# A minibinder against an actinomycete GIY-YIG domain protein

The target is a GIY-YIG domain-containing protein from Actinomycetes. The site examined spans a strand, the helices that follow it and the C-terminal tail.

Target sequence: MAFTYILECADGSYYVGSTTDLERRVAQHAAGEGAAYTRRRRPVKLAWSMQMDSIAEAYYLEKKLQGWSRAKRRCVVEGRYADLKSNMKE

Starting binder: MEKAEEIELSKEEQREIVKEIIKEAKKLKKRFKKEAVREIDKAEIRKEFKRFYKRFNRLYDKYLKNAPEVQLMFHVALEDVEELLKKILKQ

Predicted starting complex, target first:
């Protein structure tokens, strides 16, 4: 059991992570014990999460979301997944 | 191709379709990473990815367009394959 999640930071930026214990990890971020990025940008809010079958799958989604634009991450946060659809450019 | 009738799949059936697609995406990634790009014909690479995208879009339109939980993973797999294709063709 694992989770991919997105935090909204005080400056409006997003932090993407993965964990096997979502509640504990979010509490760590809130306490400044999570990551340097979120520590400097507290308070943070859990904006989105998705349960995954394994930590490997959660990490895969984390890396993918980290590579996306802020606009795409906002689509995820707002549950607008249909707006992410793309076709092969040719 | 024939129009697909609207079929309501269980969440388990939807997850299995997405798992199959993710598996296919991983096979493409492993193959092209292992085989250096200059040793692979770019025309063959484009053809392989085009077949992959045709299958993906058919499955999405037929089974997944009303399944938001699995739509994200579908888009993730598609983006991953697109990114790999861009890297290969840029070289």
């Amino acid at each position: 059991m694992a989770f991919t999640y997105i935090l909204e930071c005080a400056d409006g930026s997003y932090y993407v992570g993965s964990t096997t214990d979502l509640e504990r990890r979010v509490a760590q971020h809130a306490a400044g014990e999570g990551a340097a990025y979120t520590r400097r940008r507290r308070p943070v809010k859990l904006a989105w999460s998705m349960q995954m079958d394994s930590i490997a799958e959660a990490y895969y989604l984390e890396k993918k979301l980290q590579g996306w634009s802020r606009a795409k991450r906002r689509c995820v946060v707002e549950g607008r997944y249909a707006d992410l659809k793309s076709n092969m450019k040719e | 191709m024939e129009k697909a009738e609207e079929i309501e799949l269980s969440k388990e059936e939807q997850r299995e379709i997405v798992k199959e697609i993710i598996k296919e995406a991983k096979k493409l990634k492993k193959r092209f990473k292992k085989e250096a790009v200059r040793e692979i014909d770019k025309a063959e690479i484009r053809k392989e990815f085009k077949r992959f995208y045709k299958r993906f879009n058919r499955l999405y339109d037929k089974y997944l367009k009303n399944a938001p939980e699995v739509q994200l993973m579908f888009h993730v797999a598609l983006e991953d394959v697109e990114e790999l294709l861009k890297k290969i063709l840029k070289q």

Nothing here was measured: all structures and effects on binding are model predictions. The starting binder has no reliable placement on the target. Every swap is made in the binder, on the best design so far.

## The third helix

In the Phe74Leu/Leu85Ala mutant, the predicted association with the target is stronger than at the start. Neither new side chain, both in helix 3, touches the target consistently, so contacts do not explain the gain. Both swaps are kept.

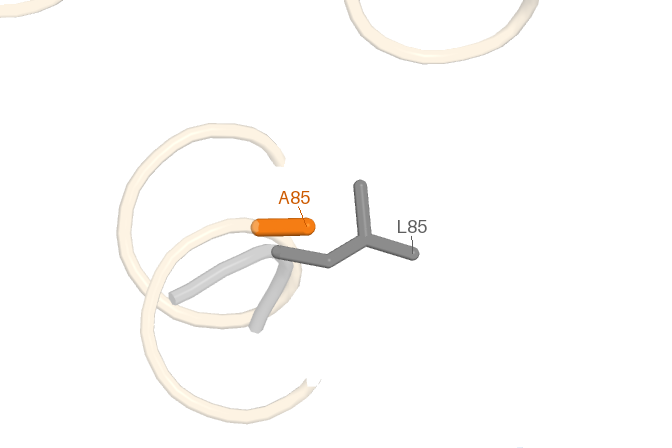
Leu85Ala, with the old binder overlaid on the new pose and no target residue near enough to draw; close-ups show old side chains gray, new ones orange and target residues blue. Each close-up shows one of several predicted models, with close polar atoms joined by dashes; the description keeps to bonds found in a majority of the models.

With His75Leu, the binder's hold is expected to stay about the same. Histidine hydrogen-bonds to the backbone of target Tyr81 and rests against target Leu84 and Lys85. Leucine keeps only the Lys85 contact, so the hydrogen bond appears dispensable at this stage. The swap is not adopted.

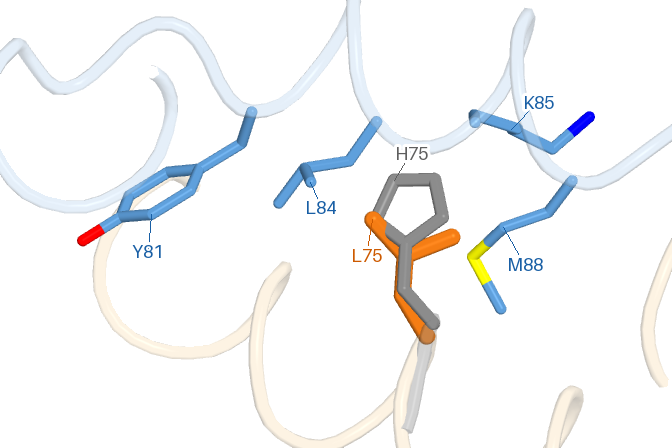
His75Leu with target Tyr81, Leu84, Lys85 and Met88.

The Pro68Phe/Glu82Met mutant is predicted to bind less tightly than the best design so far. Beforehand, binder Pro68 lies against target Tyr81, and Glu82 grazes target Asn87 and Met88. The mutant has no dependable pose, and the two effects cannot be separated. Both swaps are dropped.

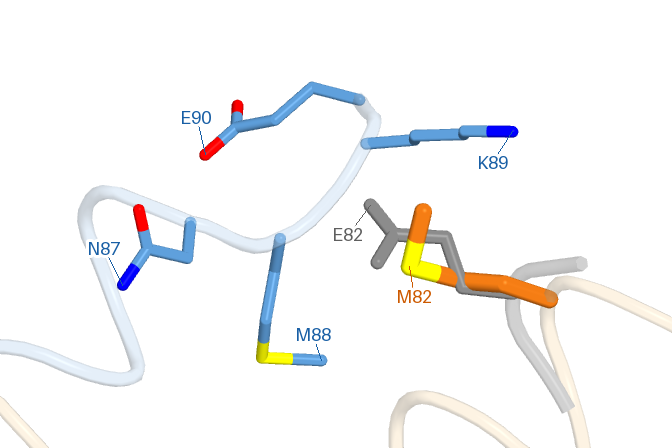
Glu82Met with target Asn87, Met88, Lys89 and Glu90.

Glu79Pro, set against the best design so far, gives weaker modelled binding. The glutamate forms salt bridges with target Lys64 and Lys72 and hydrogen-bonds to target Trp68. Proline can do neither and probably distorts helix 3. The placement becomes uncertain, and glutamate stays.

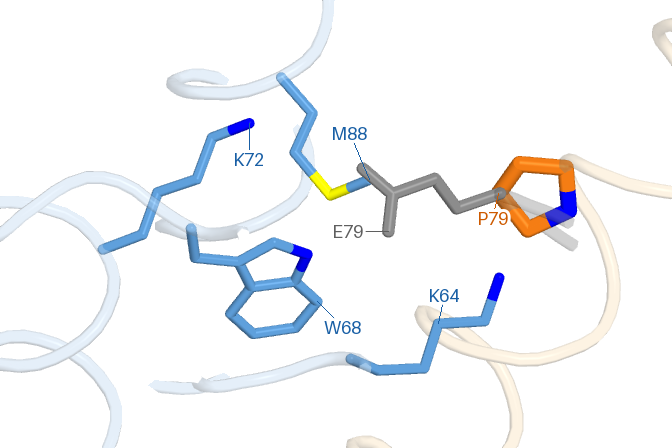
Glu79Pro with target Lys64, Trp68, Lys72 and Met88.

## Helix 1 and the start of helix 3

For predicted binding, Lys19Arg with Asn57Leu is highly beneficial. In helix 1, Arg19 retains lysine's salt bridge to target Asp53 and also reaches target Glu57, an acidic patch suited to its broad, positive tip. Position 57, in the binder's helix 2, has no stable contact before or after.

Binder Arg15, Val18 and Ile22 gain contacts with target Met52, Met50 and Glu57, respectively, while helix 3 loses contacts with target Tyr60 and Lys64. Helix 1 seems better seated, though neither swap can be credited alone. Both carry forward.

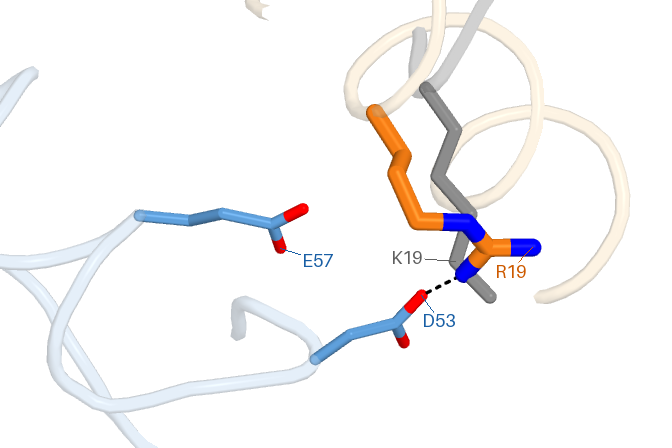
Lys19Arg with target Asp53 and Glu57.

The Pro68Tyr mutant's computed affinity is lower than that of the best design so far. Tyrosine still meets target Tyr81, but helix 1 loses contacts with target Met52, Glu57 and Tyr60 as helix 3 gains others. A bulky ring here may tilt the binder, which would also fit the earlier phenylalanine mutant. Proline remains.

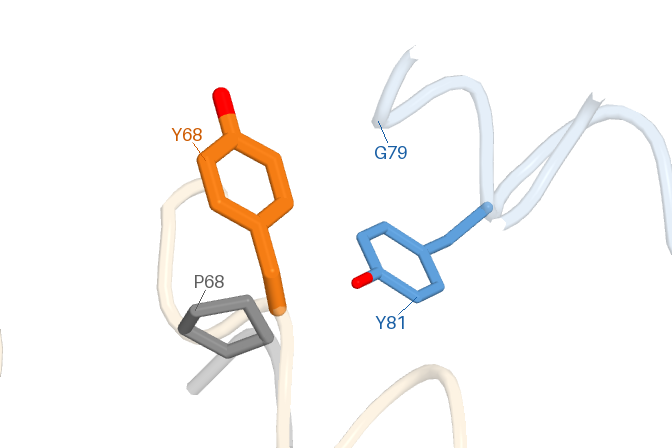
Pro68Tyr with target Gly79 and Tyr81.

In the Lys26Leu mutant, the modelled interaction is stronger than in the best design so far. Both side chains reach from helix 1 to target Tyr60, but leucine plausibly covers the ring better, without bringing a charge. Binder Leu78 also gains contact with target Met88. The swap is kept.

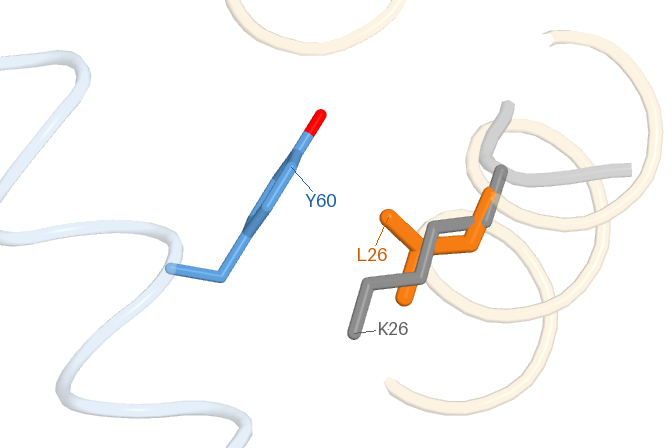
Lys26Leu with target Tyr60.

## The acidic middle of helix 3

With Leu64Gln and Asp80Met, the binder's hold is predicted to loosen sharply. Binder position 64, in a loop, makes no lasting contact in either form. Asp80 hydrogen-bonds to target Tyr60 and forms a salt bridge with target Lys64, whereas methionine merely leans on Tyr60. Helix 1 also loses contacts. Removing the polar pairings is a likely cause, although the loop swap may contribute. Neither is retained.

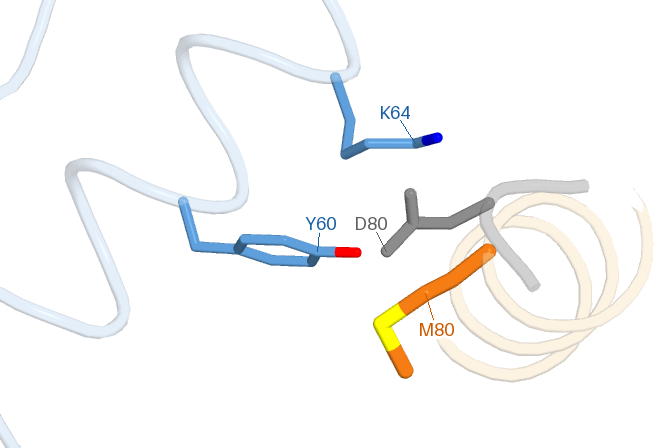
Asp80Met with target Tyr60 and Lys64.

The Glu79Asp mutant should, by the model, bind far less tightly than the best design so far. The shorter acid keeps the hydrogen bond to target Trp68 but switches its salt bridge from target Lys72 to Lys64, and binder Arg15 leaves target Met52. These modest changes do not readily explain so large a drop. The swap is set aside.

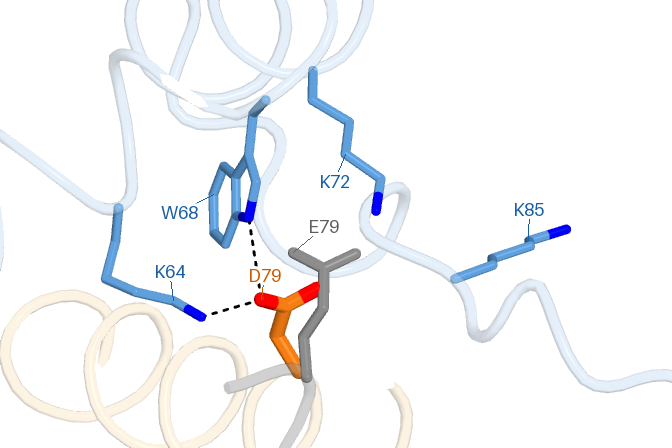
Glu79Asp with target Lys64, Trp68, Lys72 and Lys85.

## Helix 3 and the target's C-terminal region

Glu69Ser, Gln71Glu and Glu82Arg together give stronger predicted binding than the best design so far. Ser69 preserves the contact with target Met50. Glu71 stays against target Tyr81 and adds a hydrogen bond to the backbone of target Ala82. Arg82 donates one to the backbone of target Asn87, where glutamate had no settled contact. The new bonds may account for the gain, but no swap is isolated. All three carry forward.

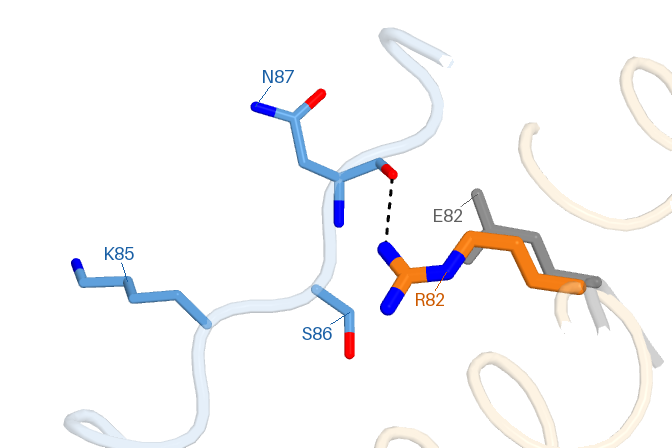
Glu82Arg with target Lys85, Ser86 and Asn87.

For predicted binding, His75Leu with Leu78Val is severely detrimental. Beforehand, binder His75 bonds to the backbone of target Tyr81 and touches target Leu84, while Leu78 has no consistent partner. The mutant has no reliable pose. Since His75Leu was tolerated earlier, the cause could be valine, which favors helices less than leucine, the combination, or the changed background. Both swaps are discarded.

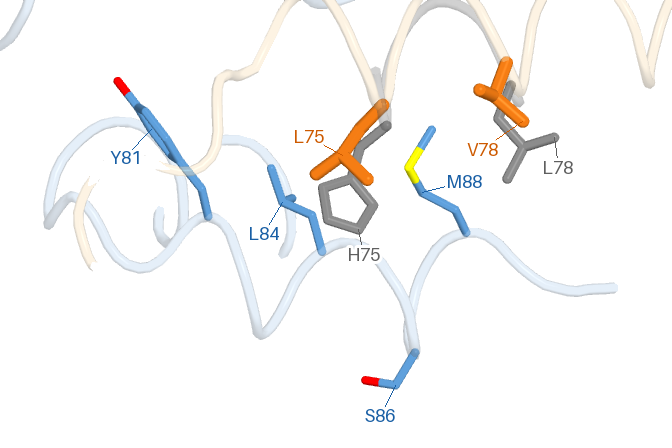
His75Leu and Leu78Val with target Tyr81, Leu84, Ser86 and Met88.

Retested on this background, Glu79Asp has about the same computed affinity as the best design so far. It trades a salt bridge to target Lys72 for a hydrogen bond to target Trp68, and binder Phe49 gains contact with target Glu90. Its effect evidently depends on the surrounding sequence. It is not adopted here.

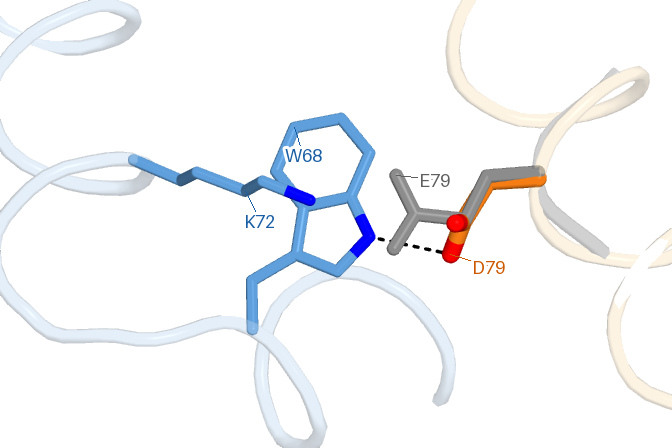
Glu79Asp with target Trp68 and Lys72.

## Helix 2 and its neighbors

In the Lys50Arg mutant, predicted binding is about as strong as in the best design so far. Lysine has no persistent contact, whereas arginine forms a salt bridge with target Glu90, and binder Tyr53 engages target Met88 through Glu90. Contacts at an exposed chain end may be worth little. Lysine stays.

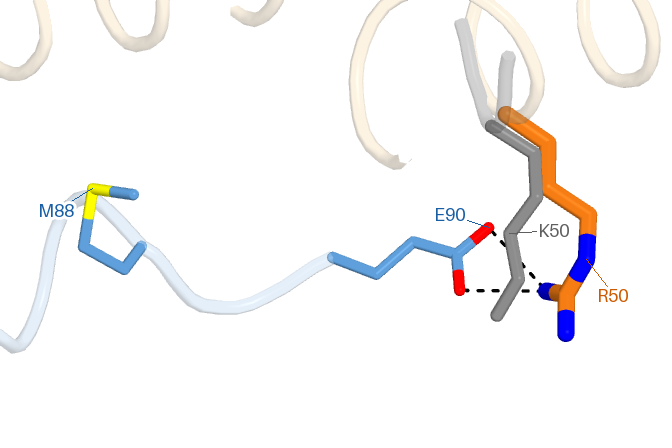
Lys50Arg with target Met88 and Glu90.

With Phe56Met and Glu79Asp, the binder's hold is expected to tighten. Asp79 again exchanges the salt bridge to target Lys72 for a hydrogen bond to target Trp68. Neither side chain at binder position 56, in helix 2, contacts the target steadily. Because Glu79Asp alone was neutral on this background, Met56 or the pairing probably supplies the gain, perhaps through packing within the binder. Both are kept.

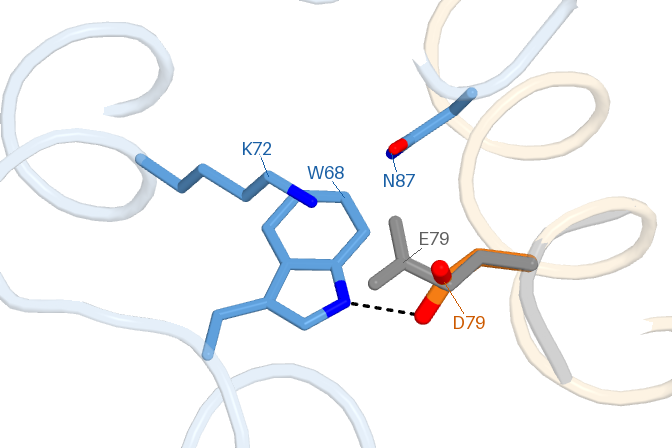
Glu79Asp with target Trp68, Lys72 and Asn87.

The Lys50Arg/Lys65Glu mutant is predicted to bind about as well as the best design so far. Binder Lys50 now touches target Glu90, and arginine adds a salt bridge, again without evident benefit. Binder loop position 65 finds no regular partner with either charge. Neither swap is taken up.

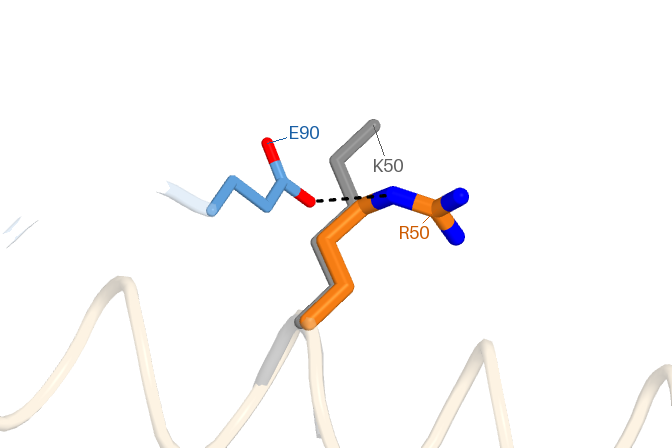
Lys50Arg with target Glu90.

## The first turns of helix 3

Ser69Val with Leu72Gln gives much weaker modelled binding than the best design so far. Binder Leu72 nestles among target Trp48, Val76 and Tyr81, a hydrophobic patch ill suited to a polar amide. The pose shifts: Gln72 meets target Trp68 instead, Val69 leaves target Met50 for Tyr81 and Leu84, and binder Arg15 loses its salt bridge to target Asp53. Loss of the leucine anchor is a plausible cause, though Val69 may share responsibility. Both swaps are dropped.

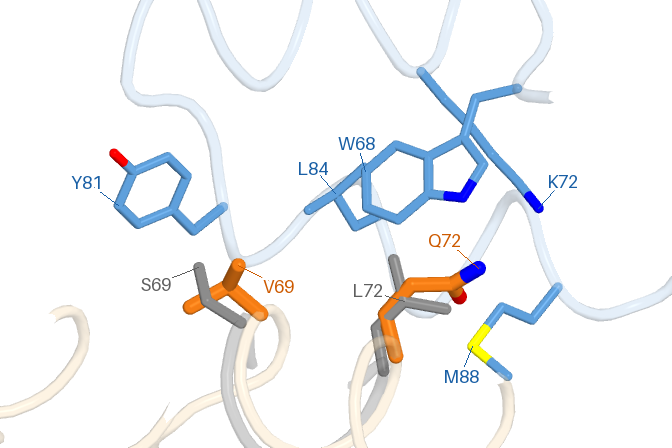
Leu72Gln and Ser69Val, with the old binder overlaid on the new pose, beside target Trp68, Lys72, Tyr81, Leu84 and Met88.

## The complete interface

The best design overall is the Phe56Met/Glu79Asp mutant, which also carries Lys19Arg, Lys26Leu, Asn57Leu, Glu69Ser, Gln71Glu, Phe74Leu, Glu82Arg and Leu85Ala. Its interface is confidently modelled, and its predicted binding is far stronger than at the start.

Final binder: MEKAEEIELSKEEQREIVREIIKEALKLKKRFKKEAVREIDKAEIRKEFKRFYKRMLRLYDKYLKNAPSVELMLHVALDDVRELAKKILKQ

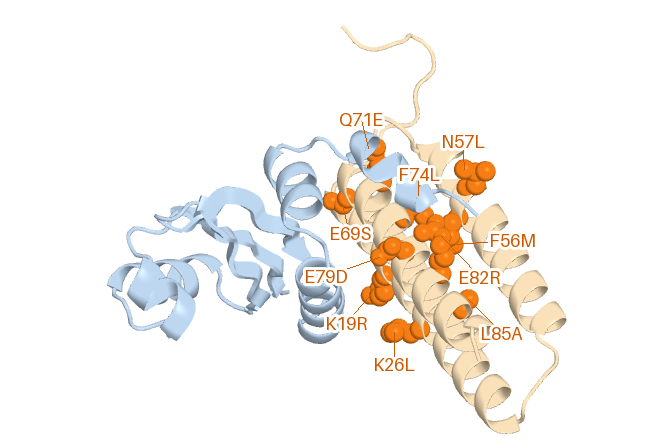
The final complex, with the target pale blue, the binder pale orange and side chains that differ from the start as orange spheres.

The predictions favor a helix 1 that places Arg15 and Arg19 by target Asp53, and nonpolar Val18, Ile22 and Leu26 along target Met50 and Tyr60.

In helix 3, they favor compact Pro68 beside target Tyr81, Leu72 in the target's Trp48/Val76/Tyr81 patch, and Met73 and Val76 against target Leu61. Acids at binder positions 79 and 80 suit target Trp68, Tyr60 and Lys64, with the preferred length at 79 depending on context. His75 and Arg82 supply hydrogen bonds to the target's C-terminal backbone, while Leu78 and helix 2's Tyr53 and Tyr60 lie against target Met88.

The predictions disfavor aromatic rings at binder position 68 and proline at 79. Evidence from paired swaps also cautions against making 72 polar, removing the acid at 80, or replacing His75 and Leu78 together. An extra salt bridge to target Glu90 brings no predicted gain, whereas binder positions away from the interface can matter.